# Editing a nanobody against a Pseudomonas chemotaxis protein

A methionine sits on a helix of the target, a chemotaxis protein from the Pseudomonas syringae group, with a glutamate one turn before it and a leucine one turn after. Its flexible, oily side chain thus lies between charged and nonpolar neighbors, and this mixed surface was the site of a designed nanobody.

Target sequence: MEVNLSSEGKAAASSSSRDADIEQSGLPASVQKILKGIRELQRKIEETMDQLQKVLNDQSLDPEERRTKAAALQTVLSTLQAQVSNSTADLSSLMNSLKSSDSDKTKAGMLVLAKM

Starting nanobody: EVQLVESGGGLVQPGGSLRLSCAASGRLILLYLMAWYRQAPGKGRELVAGINLYNRTDYADSVKGRFTISRDNAKNTLYLQMNSLRPEDTAVYYCAATNSRKSRGLTVDESDYDYWGQGTLVTVSS

Computed backbone of the complex, before any changes:
Amino acid sequence: MEVNLSSEGKAAASSSSRDADIEQSGLPASVQKILKGIRELQRKIEETMDQLQKVLNDQSLDPEERRTKAAALQTVLSTLQAQVSNSTADLSSLMNSLKSSDSDKTKAGMLVLAKM
Amino acid sequence: EVQLVESGGGLVQPGGSLRLSCAASGRLILLYLMAWYRQAPGKGRELVAGINLYNRTDYADSVKGRFTISRDNAKNTLYLQMNSLRPEDTAVYYCAATNSRKSRGLTVDESDYDYWGQGTLVTVSS
């Protein structure tokens, strides 16, 4: 637990520890906000995928109930996936308008890839 | 078990465009890491483009800016839009999938894809 530089509170540290790499990246605050938003969308996708897989594998549901629940989760998941694409486009547009370096653009891309 | 069937290949002149489709049945493609591969005569199979669960895309350097991978979850179909085609793009194009969250980032190694279509031929010639 180290050295995320020891100067934050416990509740904030929990949140900061999740995104500490973004916060320590040196990227502009506006870029950091979009990156954190993309990560939140990625977490929601993971949660929705888990729910969808549980529904698809739940043999206690009758076939129509399973289909109806799965379709609803599929719609949510598709919406979240589109939101990631839109936020990724917003990130690219923002960094172009800020005239960000290629190094900073690569760093931003890696920050959303690396969070698994 | 997912089954993949590619279509949309054909003969096209240099500079032309084609859109390949990969229709999936049996399972929802949004559960899968998906990719397009291609194999030119006498060559090994190579990655063309991949798309992950977060709609993150990756492309071979040779096709960047010309090809676009996408999917339509409602139609359970993966697409490859190919623009500005060149003779070097001539190959059999394959759709591939793996039911794995091993890599949330991008594609995985070719050997990690469990499901493959039979391919669709794209010929780019004058």

Each variant was made from the template, meaning the best design up to that point. Residues are numbered sequentially along each chain, not by an antibody scheme. All structures and outcomes here were computed, and experiments might tell a different story.

## Arg104→Lys

Arg104→Lys, in the nanobody's CDR3 loop, was predicted to be neutral. Arginine had formed a salt bridge with target Glu46, and had lain against target Met116 while hydrogen bonding to its backbone. Lysine kept only the packing, which suggests that those polar bonds added little overall. The template stayed unchanged.

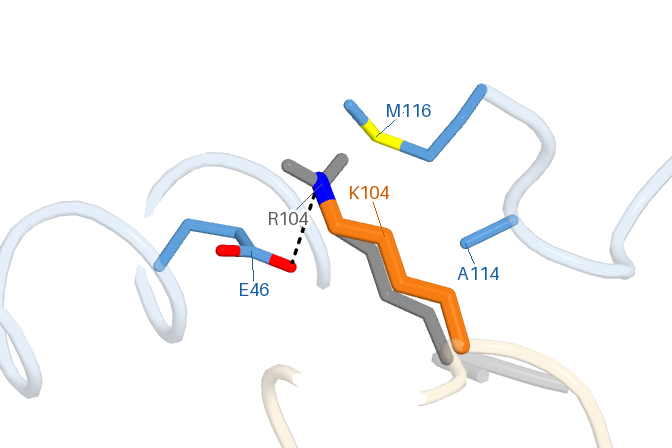
Arg104→Lys, with the old side chain in gray, the new one in orange, and target Glu46, Ala114 and Met116 in blue. Only one of the repeated predictions is pictured each time, with dashes for its possible hydrogen bonds; the text follows the consensus of the predictions, so the two can differ.

## Tyr54→Asn and Leu106→Gln

Combining Tyr54→Asn in CDR2 with Leu106→Gln in CDR3 gave a large predicted loss. The tyrosine had rested against target Gln42, Ile45 and Glu46 and hydrogen bonded to the glutamate, whereas the leucine had no lasting contact. The variant could not be placed reliably on the target. Losing the broad aromatic ring is a plausible cause, though the edits were not separated.

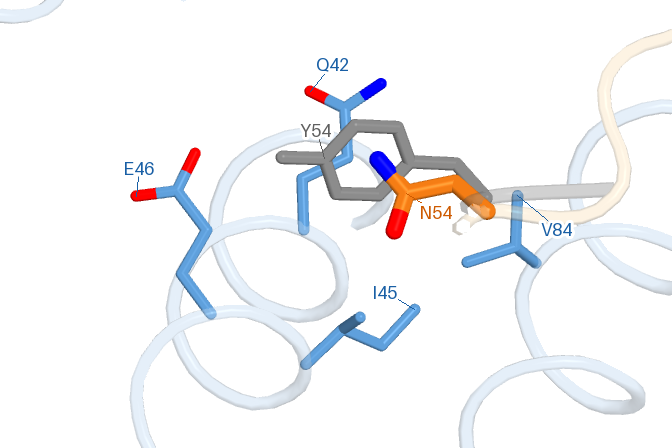
Tyr54→Asn laid onto the template's pose, near target Gln42, Ile45 and Glu46.

## Ser103→Val and Arg104→Trp

The CDR3 pair Ser103→Val and Arg104→Trp scored far below the template. Serine had only grazed target Met116, while arginine reached both Met116 and Glu46. No dependable binding geometry emerged afterward. Since lysine had been tolerated at 104, the trouble may have been the lost charge, the bulky indole or the branched valine next door.

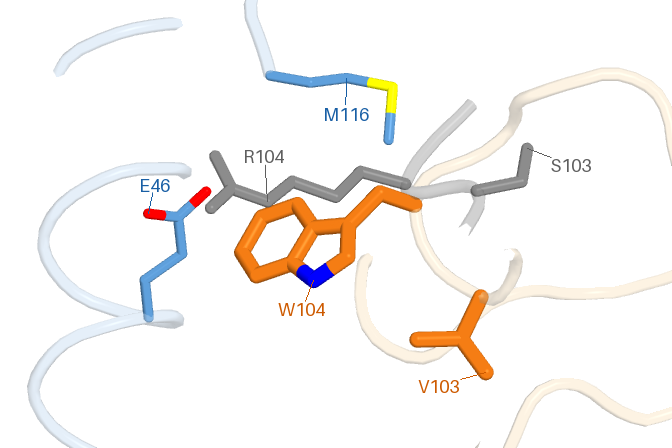
Ser103→Val and Arg104→Trp laid onto the template's pose, with target Glu46 and Met116.

## Asn55→Gln and Arg101→Asn

Asn55→Gln in CDR2, together with Arg101→Asn in CDR3, was strongly disfavored by the calculation. Binder Asn55 had hydrogen bonded to target Ser85 and the backbone of Gln81, and binder Arg101 had formed a salt bridge with target Asp50. Glutamine holds its amide one carbon farther out, and asparagine cannot make an ion pair. Either could have mattered, but the variant's pose was too uncertain to tell.

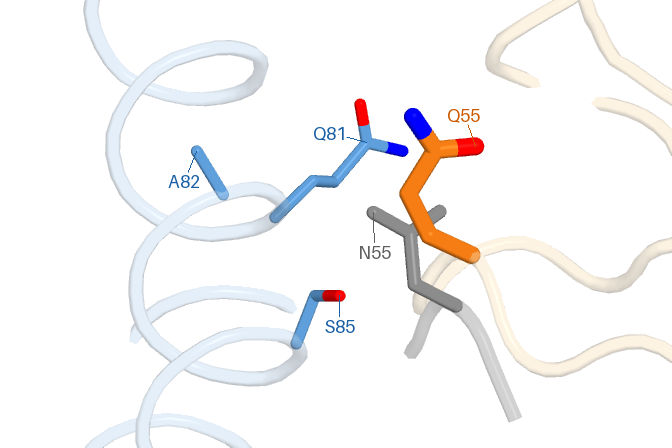
Asn55→Gln beside target Gln81, Ala82 and Ser85.

## Leu28→Asp and Tyr54→Met

Leu28→Asp in CDR1 and Tyr54→Met in CDR2 were together predicted to destabilize the complex. The leucine had leaned on target Gln74, and aspartate replaced that nonpolar surface with a charge. Methionine lacked the ring and hydroxyl that tyrosine had presented around target Glu46. With no trustworthy pose for the variant, both remained possible causes.

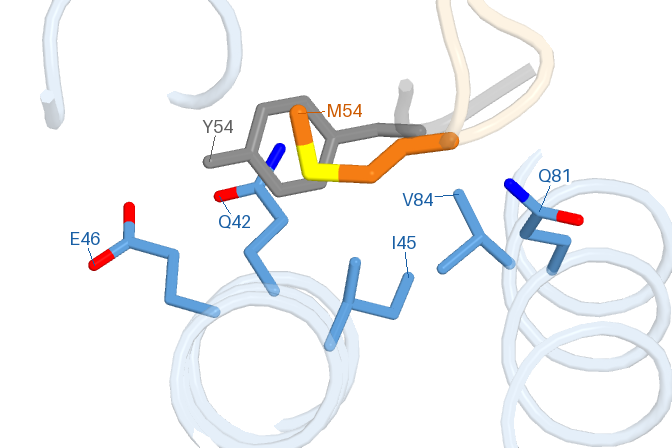
Tyr54→Met laid onto the template's pose, among target Gln42, Ile45, Glu46, Gln81 and Val84.

## Tyr54→Val

On its own, Tyr54→Val produced a large predicted loss. The variant had no well-defined placement, and this time a single edit was responsible. Valine is hydrophobic but short, so it probably could not cover the target helix from Gln42 to Glu46, and its side chain has nothing with which to hydrogen bond to the glutamate.

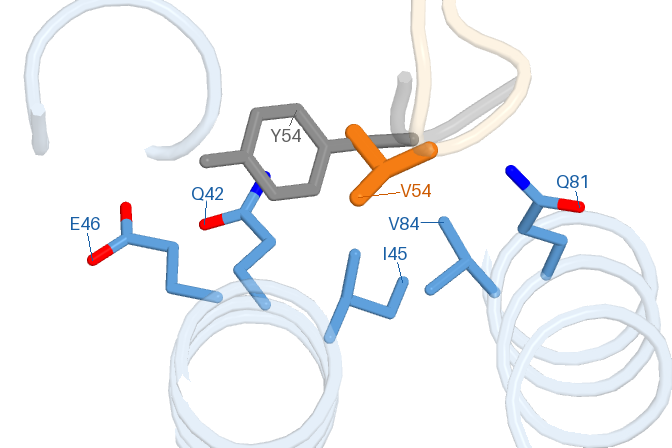
Tyr54→Val laid onto the template's pose, near target Gln42, Ile45 and Glu46.

## Thr107→Ser

The CDR3 edit Thr107→Ser scored about level with the template and was not kept. Neither residue made persistent contact with the target, so removing a methyl group presumably changed little at the interface.

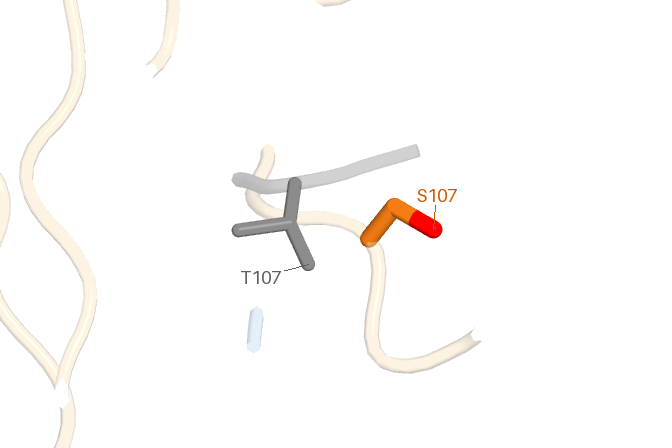
Thr107→Ser, with no target residue near enough to be drawn.

## Leu53→Tyr and Arg104→Leu

Leu53→Tyr in CDR2 plus Arg104→Leu in CDR3 was predicted to be highly deleterious. Binder Leu53 had nestled against target Met49, the methionine on the helix, with its backbone hydrogen bonded to target Gln81. Tyrosine may have been too large for that space, while leucine at 104 removed a positive charge near target Glu46. No reliable pose was available to distinguish these explanations.

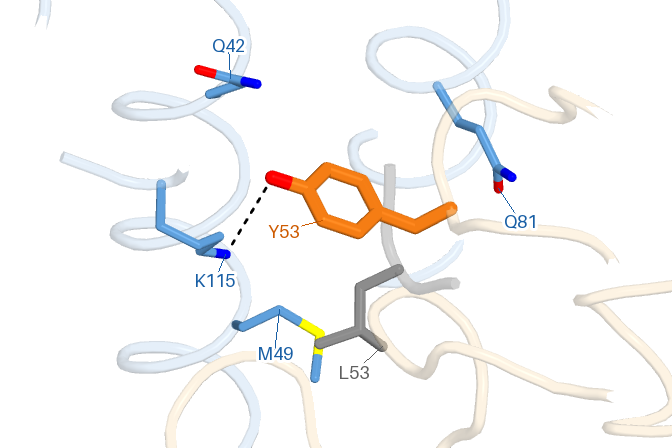
Leu53→Tyr with target Gln42, Met49, Gln81 and Lys115.

## Arg56→Leu

Arg56→Leu, in CDR2, brought a predicted gain. Arginine had lain against target Leu113, whereas leucine settled against target Val84 and Val112. All of these are nonpolar, so a compact hydrocarbon probably suited the patch better than a long, charged side chain.

Elsewhere, binder Leu31 lost its packing with target Met49, as did binder Arg104 with target Met116. The variant nevertheless became the template, and Leu56 was carried forward.

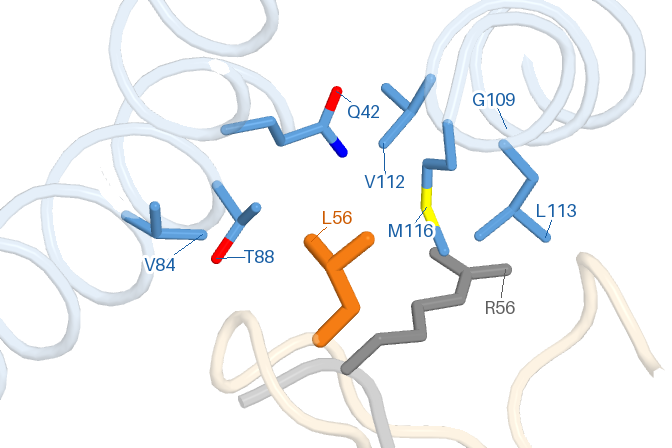
Arg56→Leu among target residues including Val84, Thr88, Val112 and Leu113.

## Leu30→Thr and Leu31→Phe

The neighboring CDR1 edits Leu30→Thr and Leu31→Phe were predicted to stabilize the complex. Threonine preserved the contact that leucine had made with target Leu77. At position 31, leucine had merely brushed target Leu52 and Gln53, but phenylalanine spread across target Met49, Leu52, Gln53 and Leu56.

A broad ring covering this mostly hydrophobic helix face is an attractive explanation, although neither edit was tried alone. Both entered the template.

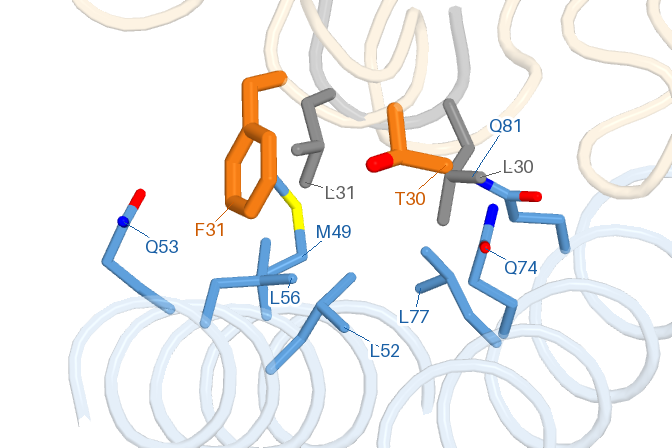
Leu30→Thr and Leu31→Phe with target Met49, Leu52, Gln53, Leu56 and Leu77.

## Ser100→Val and Gly105→Phe

With Ser100→Val and Gly105→Phe in CDR3, the prediction was essentially unchanged. Serine had made glancing contact with target Met49, and glycine with target Leu113. Neither replacement engaged the target consistently, so the added hydrophobic surface apparently went unused. The edits were not retained.

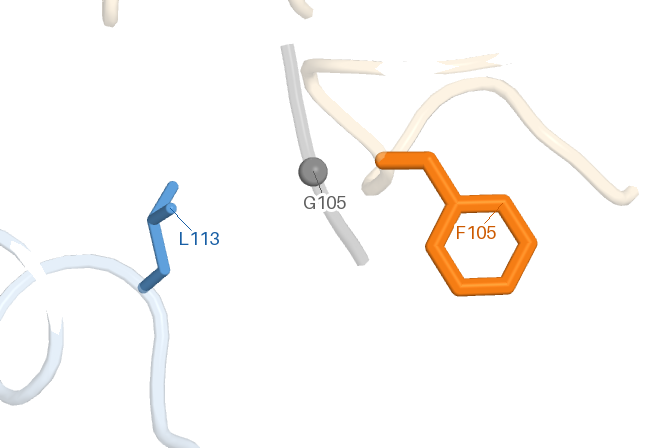
Gly105→Phe near target Leu113.

## Asn55→His and Arg104→Lys

Asn55→His in CDR2, paired with Arg104→Lys in CDR3, scored above the template. Histidine stayed against target Gln81 and hydrogen bonded to it, replacing asparagine's bonds to that residue's backbone and to target Ser85. Binder Arg104 by now only skimmed target Leu113 and Lys115, while lysine made contact with target Met116. Binder Thr30 also gained a hydrogen bond to target Gln74.

Lysine had been neutral earlier, but in a different template, so the predicted gain cannot be assigned to histidine alone. Both edits were carried forward.

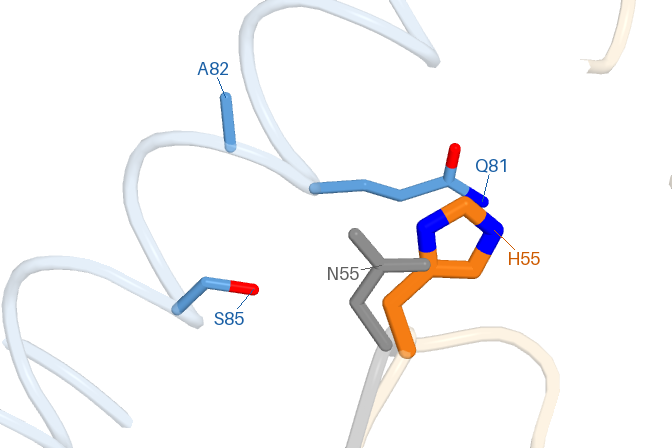
Asn55→His beside target Gln81, Ala82 and Ser85.

## Thr30→Tyr and Tyr54→Gln

Thr30→Tyr in CDR1 and Tyr54→Gln in CDR2 led to a large predicted loss. In this template, threonine sat against target Met49 and Leu52 and hydrogen bonded to Gln74, an arrangement that a much larger ring might disrupt. Glutamine at 54 could offer hydrogen bonds but no flat aromatic face for target Gln42, Ile45 and Glu46. The resulting orientation on the target was uncertain.

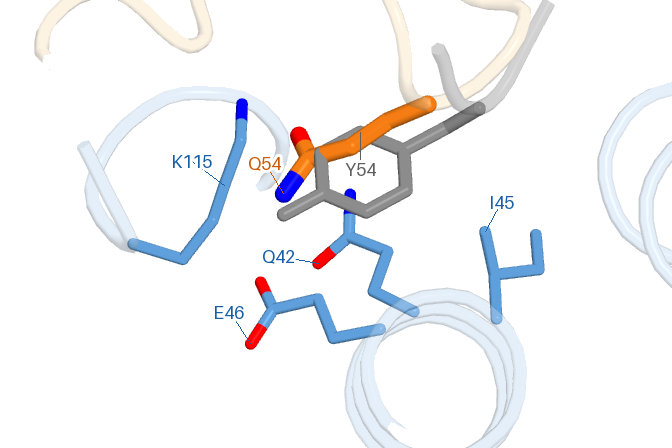
Tyr54→Gln laid onto the template's pose, with target Gln42, Ile45, Glu46 and Lys115.

## Tyr54→Met and Leu106→Val

Tyr54→Met in CDR2 with Leu106→Val in CDR3 was heavily disfavored by the calculation, and no convincing pose was found. Methionine again removed the ring and its hydrogen bond to target Glu46. Binder Leu106, initially without a steady partner, had come to rest on target Leu113, so shortening it may have carried its own cost.

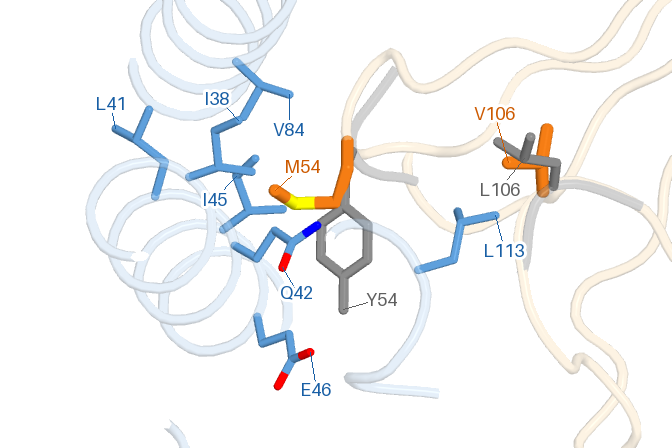
Tyr54→Met and Leu106→Val laid onto the template's pose, near target Gln42, Ile45, Glu46 and Leu113.

## Ser100→Ile and Lys104→Phe

The CDR3 edits Ser100→Ile and Lys104→Phe were predicted to destabilize the complex severely. Serine had lightly touched target Met49, and lysine had lain along target Met116. The variant's contacts could not be read with confidence. As with tryptophan and leucine, a hydrophobic residue at 104 meant losing a flexible positive side chain, though crowding by isoleucine was also possible.

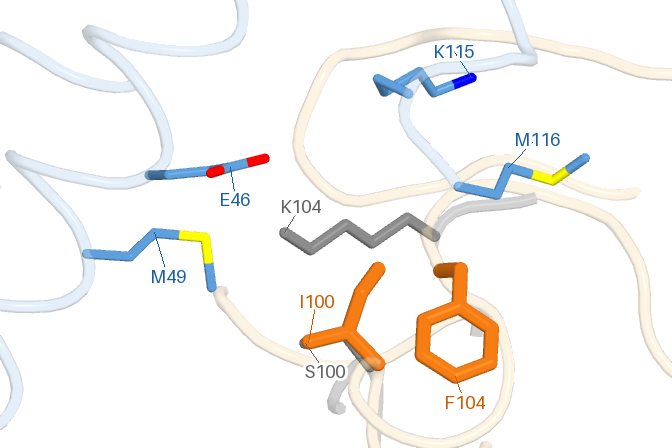
Ser100→Ile and Lys104→Phe laid onto the template's pose, with target Glu46, Met49, Lys115 and Met116.

## The resulting nanobody

The best design carried Leu30→Thr, Leu31→Phe, Asn55→His, Arg56→Leu and Arg104→Lys. It scored far above the starting nanobody, and its interface was predicted with confidence.

Final sequence: EVQLVESGGGLVQPGGSLRLSCAASGRLITFYLMAWYRQAPGKGRELVAGINLYHLTDYADSVKGRFTISRDNAKNTLYLQMNSLRPEDTAVYYCAATNSRKSKGLTVDESDYDYWGQGTLVTVSS

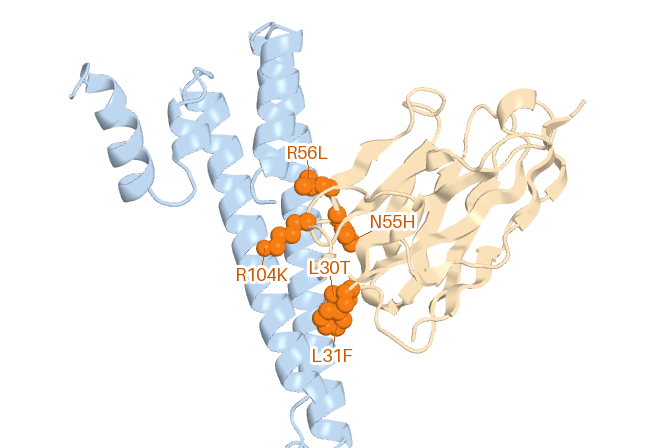
The whole final complex, with the target in pale blue, the binder in pale orange and the side chains that differ from the start as orange spheres.

## What this target wants from a binder

The predictions favored an interface built around CDR2. Binder Tyr54 supplied a ring for target Gln42, Ile45 and Glu46, along with a hydrogen bond to the glutamate. Leucines at binder positions 53 and 56 suited the nonpolar patches, the former at target Met49 and the latter at target Val84 and Val112. Polar partners suited target Gln81, which hydrogen bonded to binder His55, the backbone of Leu53 and framework Asn73. That asparagine also reached target Ser78.

In CDR1, the favored combination was an aromatic Phe31 over the target helix from Met49 to Leu56, with a small, polar Thr30 and a nonpolar Leu28 meeting target Gln74. In CDR3, it was Lys104 against target Met116 and Leu106 against target Leu113.

The predictions argued against replacing binder Tyr54: every variant that did so scored lower, although only valine was tested alone. Hydrophobic residues at binder position 104 were also disfavored, always alongside another edit. Extra hydrophobic bulk at 100 and 105 brought no predicted benefit, whereas the favored nonpolar edits came with modelled packing against nonpolar target surface.